User: The target is a Sphingomonas protein with a peptidase S24/S26A/S26B/S26C domain, and the binder is a nanobody, numbered sequentially along its chain.

Target: MDDRQIIKAAWDAGRVTREQLAEALGVSVPSIGRLLREERQLKARERDAAFALIGVTKDIPEARRIPIIGLIAAGSWADAVQEPLGHTWTIKGGKNAFALRIDGDSMDRIALPGTSVVIDPDDRALLDGKQYAVMNELGEATFKTFRTDPARFEPASNNPRHKTITIGEDGFSIIGRAVEAVTDL

Starting nanobody: QVQLQESGGGLVQAGGSLRLSCAASGSISSFLSMGWYRQAPGKEREFVATIFSGGSTSYADSVKGRFTISRDNAKNTVYLQMNSLKPEDTAVYYCAVFSLGPGFPRKGKDYWGQGTQVTVSS

Computed backbone of the complex, before any changes:
Amino acid sequence: MDDRQIIKAAWDAGRVTREQLAEALGVSVPSIGRLLREERQLKARERDAAFALIGVTKDIPEARRIPIIGLIAAGSWADAVQEPLGHTWTIKGGKNAFALRIDGDSMDRIALPGTSVVIDPDDRALLDGKQYAVMNELGEATFKTFRTDPARFEPASNNPRHKTITIGEDGFSIIGRAVEAVTDL
Amino acid sequence: QVQLQESGGGLVQAGGSLRLSCAASGSISSFLSMGWYRQAPGKEREFVATIFSGGSTSYADSVKGRFTISRDNAKNTVYLQMNSLKPEDTAVYYCAVFSLGPGFPRKGKDYWGQGTQVTVSS
């Protein structure tokens, strides 16, 4: 299916207006009219803007083979990276993505032990309700949910031994944002 | 290295308004949040308001509806508009910036101003 036909289908369904498309693509409304009649070509930047607006994931990102890094009782990140536990495939997490396997029950509300979690190390924003791999002052990696008021990383575990990390009171390092959980069967 | 310069404190009568400013100098390309805390004599420092790098805001219950936090990204400046001030708002107000340092894993860093006095008289 032509990308223009996908956009036209969204317009026909009332999911988007010509004015909204014009604003998103940075073009005139008549230009959208020509686009919807297939009387002009759709540029790649215009396609990306239109698909984001109407919620279409037409681009199929290539799956990448990423290492699974074990942070069990590891003393350092460098050592863990040299001997991955294995590899998995993902379309998520950006170009520097990797997977973490965090042994124990630090994320038992979200995933079973043995789950590999795909991490985006380049995601710089902290958003309320999102999950992150974080390291405490002792170098112990855990999986936390970021919360506001006050800014903190809450445990993702039913085990009360896991502590909240409060920004401004406790030391921490961020490994990255958790974007996917993969369970081997 | 981030340095914080607070301004706008002072003496004001109950019901009045003040606007606090906090200018951050240096590079903040990786900031997580900027906000305000306060400490009254004999009390622990308490959260007042914060604005996160994604633009969302959060407020302590005691100031909701009266205080508004905002940010000027071009100037790396955060503001606290304080309306309908009460004597219990009397405190030293601290600006705080929380950010991520360079390297990997990225270490959390906090920066604090020296504080500005707000005094609300009856």

Where is the site?

Advisor: It includes target strand residues F146 and S173 to I175, loop residues R124 to D128, T148 to A151 and F172, and helical W77. Every structure and outcome here is a computed prediction, with no assay behind it.

User: What does R to P at position 106 in CDR3 do? The arginine lies near the like charge of target R124, and its backbone hydrogen-bonds to that of target I174.

Advisor: Predicted affinity decreases, and the mutant cannot be placed reliably. Proline removes the charge, but it also restricts the backbone and lacks an amide hydrogen, which may disturb the pairing.

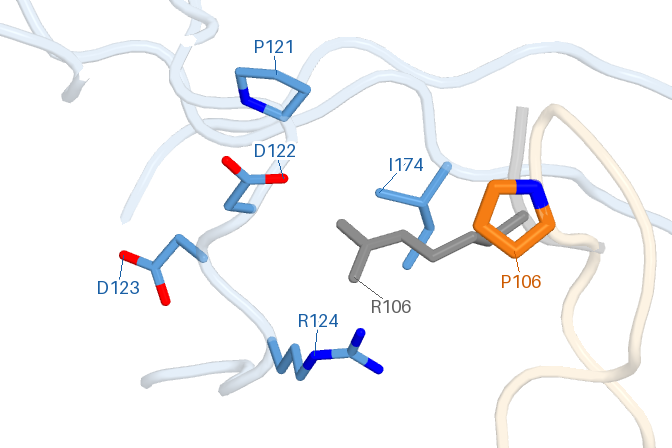
R to P at 106, overlaid on the earlier pose near target R124 and I174, with the old side chain gray, the new orange and target residues blue. These views use one predicted model apiece and draw its polar contacts as dashes; the text goes by what most predictions agree on, which may be fewer bonds.

User: How about P to F at position 105 together with R to F at position 106? The proline rests on target M135, S173 and I175.

Advisor: The modelled interface deteriorates, leaving the binding mode uncertain. Two aromatic rings might crowd this stretch, though neither edit can be blamed separately.

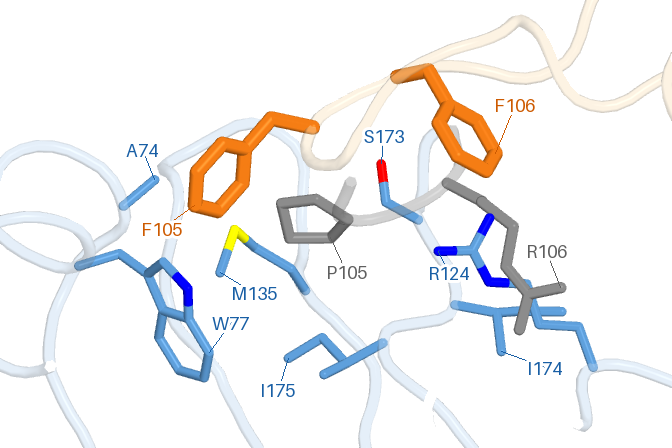
P to F at 105 and R to F at 106, with target W77, R124, M135 and S173 to I175.

User: And R to K at position 106, keeping a positive charge beside target R124?

Advisor: Predicted affinity decreases, with no dependable pose. Charge alone is apparently insufficient, so arginine's reach or flat guanidinium group may matter.

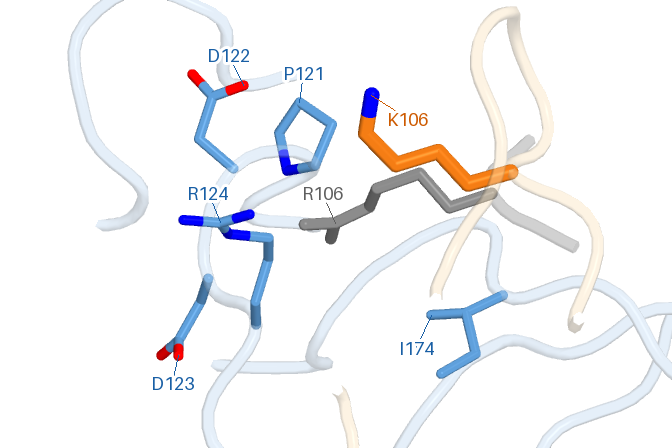
R to K at 106, with target P121 to R124 and I174.

User: What about F to T at position 52 in CDR2, with F to S at position 98 in CDR3? The first ring contacts target F146, T148 and A151, the second target I167 and G168.

Advisor: This pair makes the modelled interface deteriorate, and no clear arrangement emerges. Small polar side chains probably give up hydrophobic burial, but their separate effects are unknown.

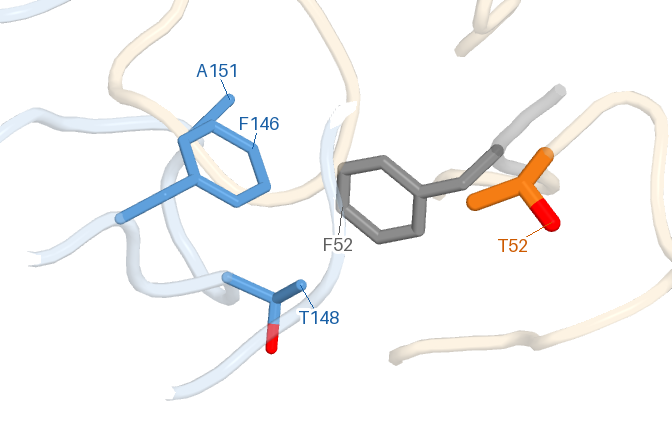
F to T at 52, overlaid on the earlier pose beside target F146, T148 and A151.

User: Suppose binder position 98 goes from F to V, alongside T to I at position 57 in CDR2. The threonine has no consistent target contact.

Advisor: The modelled interface improves, and this mutant becomes the working design. Binder V98 only grazes target F172, while I57 makes no lasting contact. Elsewhere, binder L32 gains packing against target F172 and I174, and binder S53 hydrogen-bonds to the backbone of target R124. The nanobody may be settling differently, though this comparison cannot credit either edit alone.

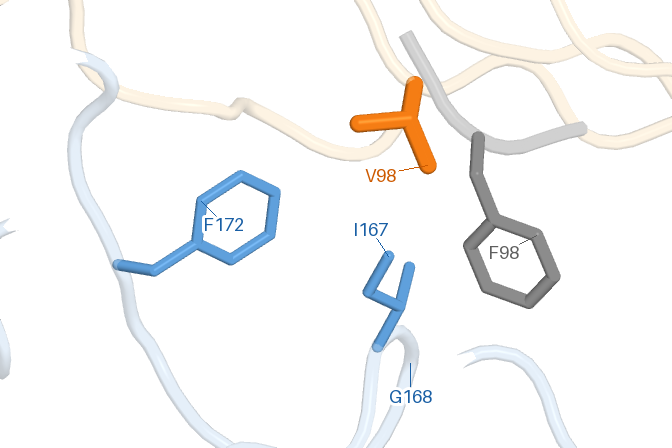
F to V at 98, with target I167, G168 and F172.

User: What follows from S to G at position 53 plus Y to F at position 59, both in CDR2? The serine hydrogen-bonds to the backbone at target R124 and L126, and the tyrosine brushes target D149.

Advisor: Predicted affinity decreases sharply, and the placement becomes unreliable. Both edits delete a hydroxyl. Losing the serine's bonds is a plausible cause, but it is not isolated.

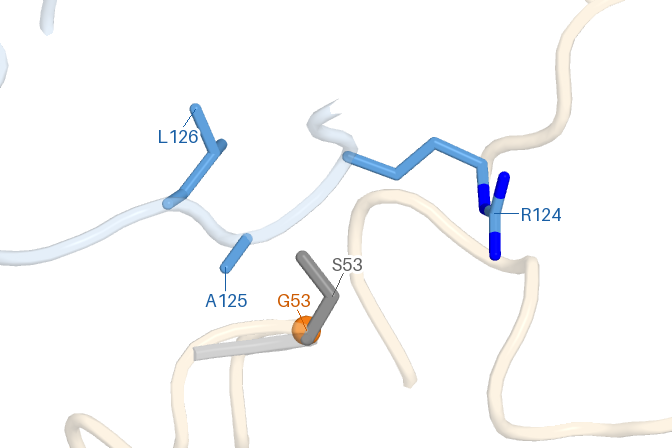
S to G at 53, overlaid on the earlier pose beside target R124, A125 and L126.

User: And S to Y at position 29 in CDR1, where the backbone hydrogen-bonds to target R124?

Advisor: The modelled interface deteriorates greatly, without a trustworthy pose. Tyrosine may be too bulky for such a close approach.

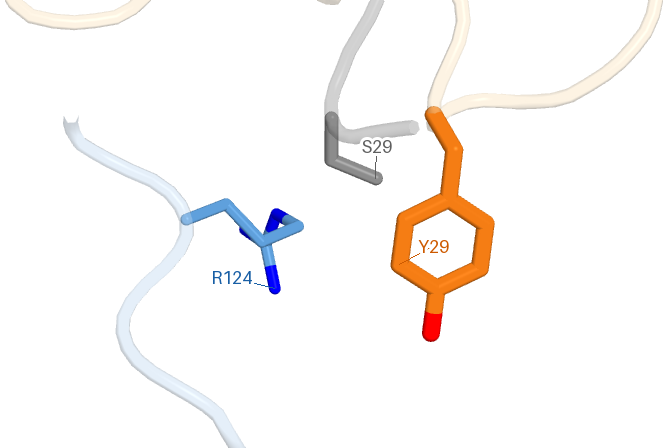
S to Y at 29, overlaid on the earlier pose beside target R124.

User: What if position 57 returns from I to T? The isoleucine has no steady partner on the target.

Advisor: There is a large decrease in predicted affinity, and the pose is unresolved. Isoleucine therefore matters with binder V98 present, although the contacts do not explain why. It might support the shape of CDR2.

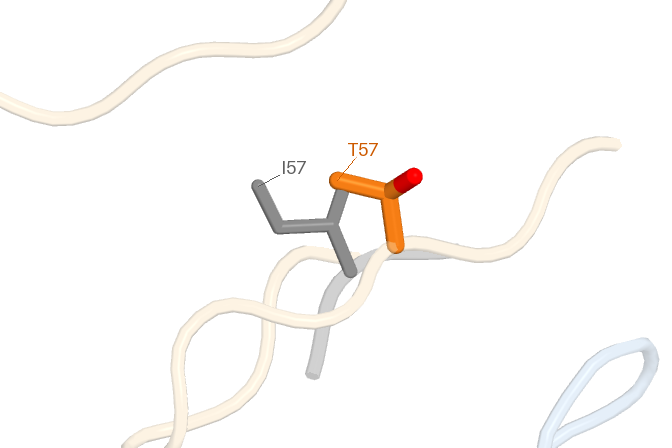
I to T at 57, with no target residue near enough to draw.

User: How does K to I at position 107 in CDR3 fare? The lysine only skims target F172 and S173.

Advisor: Predicted affinity decreases steeply, with no credible placement. Such light contacts hardly account for that. A side chain branching near the backbone could alter the loop, or the lost charge could matter.

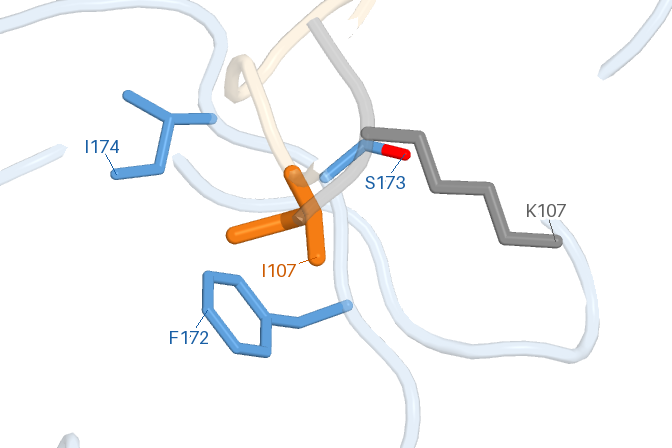
K to I at 107, overlaid on the earlier pose beside target F172, S173 and I174.

User: What about R to D at position 106, turning the like charge near target R124 into an opposite one?

Advisor: The modelled interface deteriorates severely, and the pose is too uncertain to show any salt bridge. Since proline, lysine and aspartate all fall short, arginine itself probably helps hold this segment against target I174.

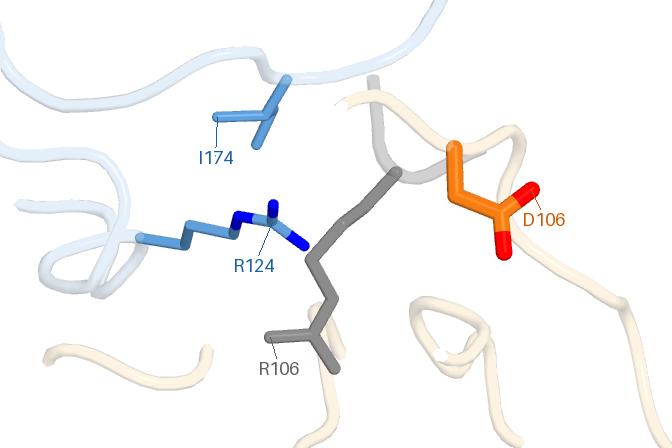
R to D at 106, with target R124 and I174.

User: And P to V at position 105? In the working design, the proline nestles against target W77, M135 and I175.

Advisor: A large decrease in predicted affinity follows, with no well-defined pose. Valine is similarly sized and nonpolar, so proline's ring likely supplies a particular fit or bend, which phenylalanine would also lack.

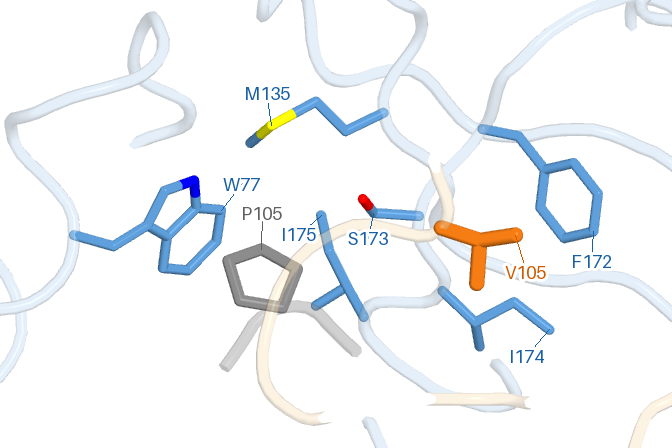
P to V at 105, overlaid on the earlier pose beside target W77, M135 and F172 to I175.

User: What does L to F at position 100 in CDR3 do? The leucine lies against target R124 and I174.

Advisor: The modelled interface deteriorates markedly, and the nanobody's position is left in doubt. A broad, rigid ring may not fit where leucine does.

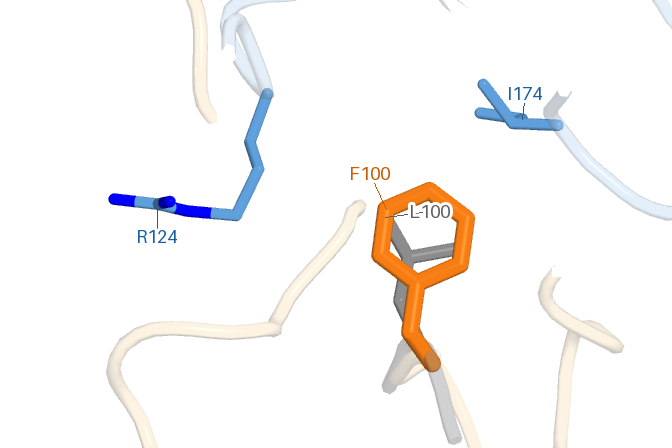
L to F at 100, overlaid on the earlier pose beside target R124 and I174.

User: How about G to A at position 108 in CDR3? The glycine makes a backbone-to-backbone hydrogen bond with target F172.

Advisor: Predicted affinity increases, and the edit joins the working design. Alanine keeps that bond and also packs against F172, although binder L32 loses its contact with target I174. The methyl group probably adds burial and may steady the loop.

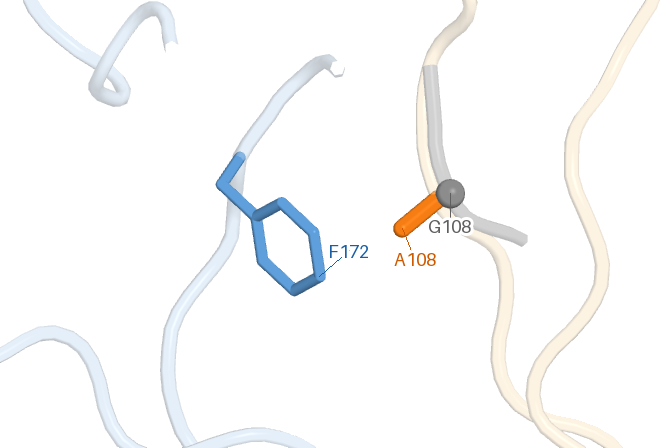
G to A at 108, with target F172.

User: And S to N at position 53, where the serine bonds to the backbone of target R124 and L126?

Advisor: The modelled interface improves, so this edit is carried forward. Asparagine preserves both bonds and leans on target A125, suggesting that its longer polar side chain fits this loop better. Binder F52 trades target T148 for I167, binder S58 picks up T148, and the backbone of binder Y59 bonds to target D149. Binder G54 loses a backbone bond with target L126.

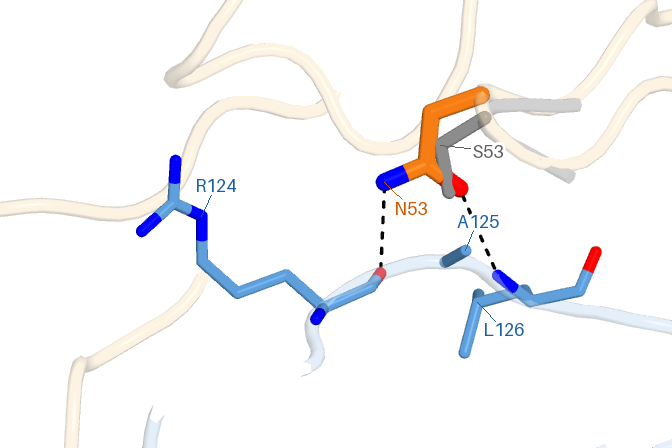
S to N at 53, with target R124, A125 and L126.

User: What about S to K at position 99 in CDR3? The serine has no persistent target contact.

Advisor: Predicted affinity is essentially unchanged, and the working design keeps its serine. Lysine finds no steady partner either, which probably explains the indifference.

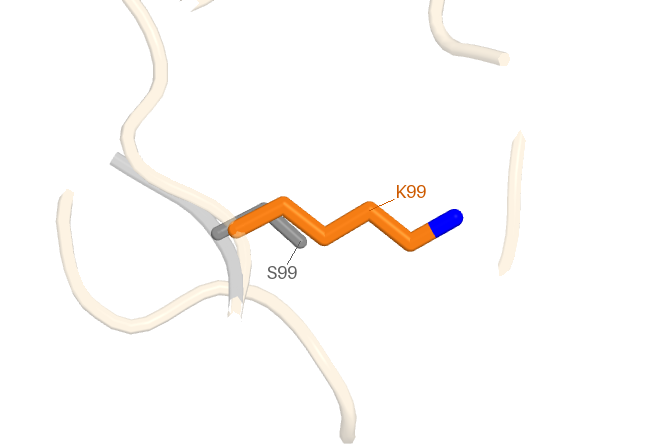
S to K at 99, with no target residue near enough to draw.

User: Which design comes out best overall?

Advisor: The one combining S to N at position 53, T to I at position 57, F to V at position 98 and G to A at position 108. Its predicted affinity is far above that of the start, though the modelled interface is only moderately confident.

Final nanobody: QVQLQESGGGLVQAGGSLRLSCAASGSISSFLSMGWYRQAPGKEREFVATIFNGGSISYADSVKGRFTISRDNAKNTVYLQMNSLKPEDTAVYYCAVVSLGPGFPRKAKDYWGQGTQVTVSS

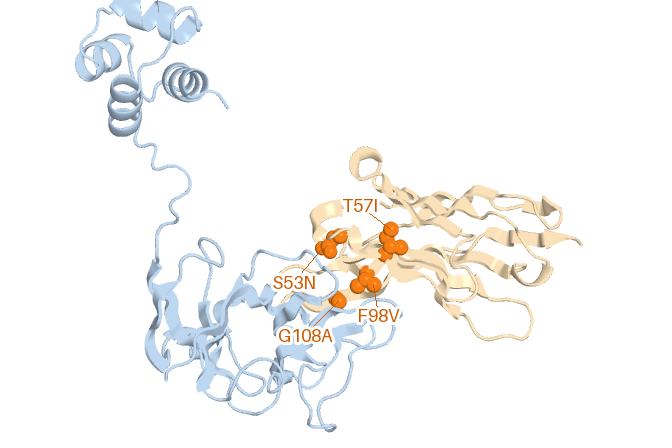
The final complex, with the target pale blue, the binder pale orange and side chains differing from the start as orange spheres.

User: What does this target want from a binder?

Advisor: The predictions favor snug nonpolar packing combined with hydrogen bonds to the target's backbone. In CDR3, binder L100 meets target R124 and I174, F104 covers target W77, F98, P121 and I175, and P105 fits against target W77, M135 and I175. Binder R106 and A108 pair with the backbone of target I174 and F172, with arginine preferred at 106 and a small methyl at 108.

Outside CDR3, binder L32 and F52 supply hydrophobic contact around target L126, and binder N53 offers a polar side chain to that loop's backbone. Target D149 takes hydrogen bonds from binder S58 and Y59 and a salt bridge from framework K64. The predictions also favor keeping binder I57 and K107, despite little or no direct contact. They disfavor aromatic bulk at binder positions 29 and 100, replacing P105, and changing R106 merely to relieve an apparent charge clash.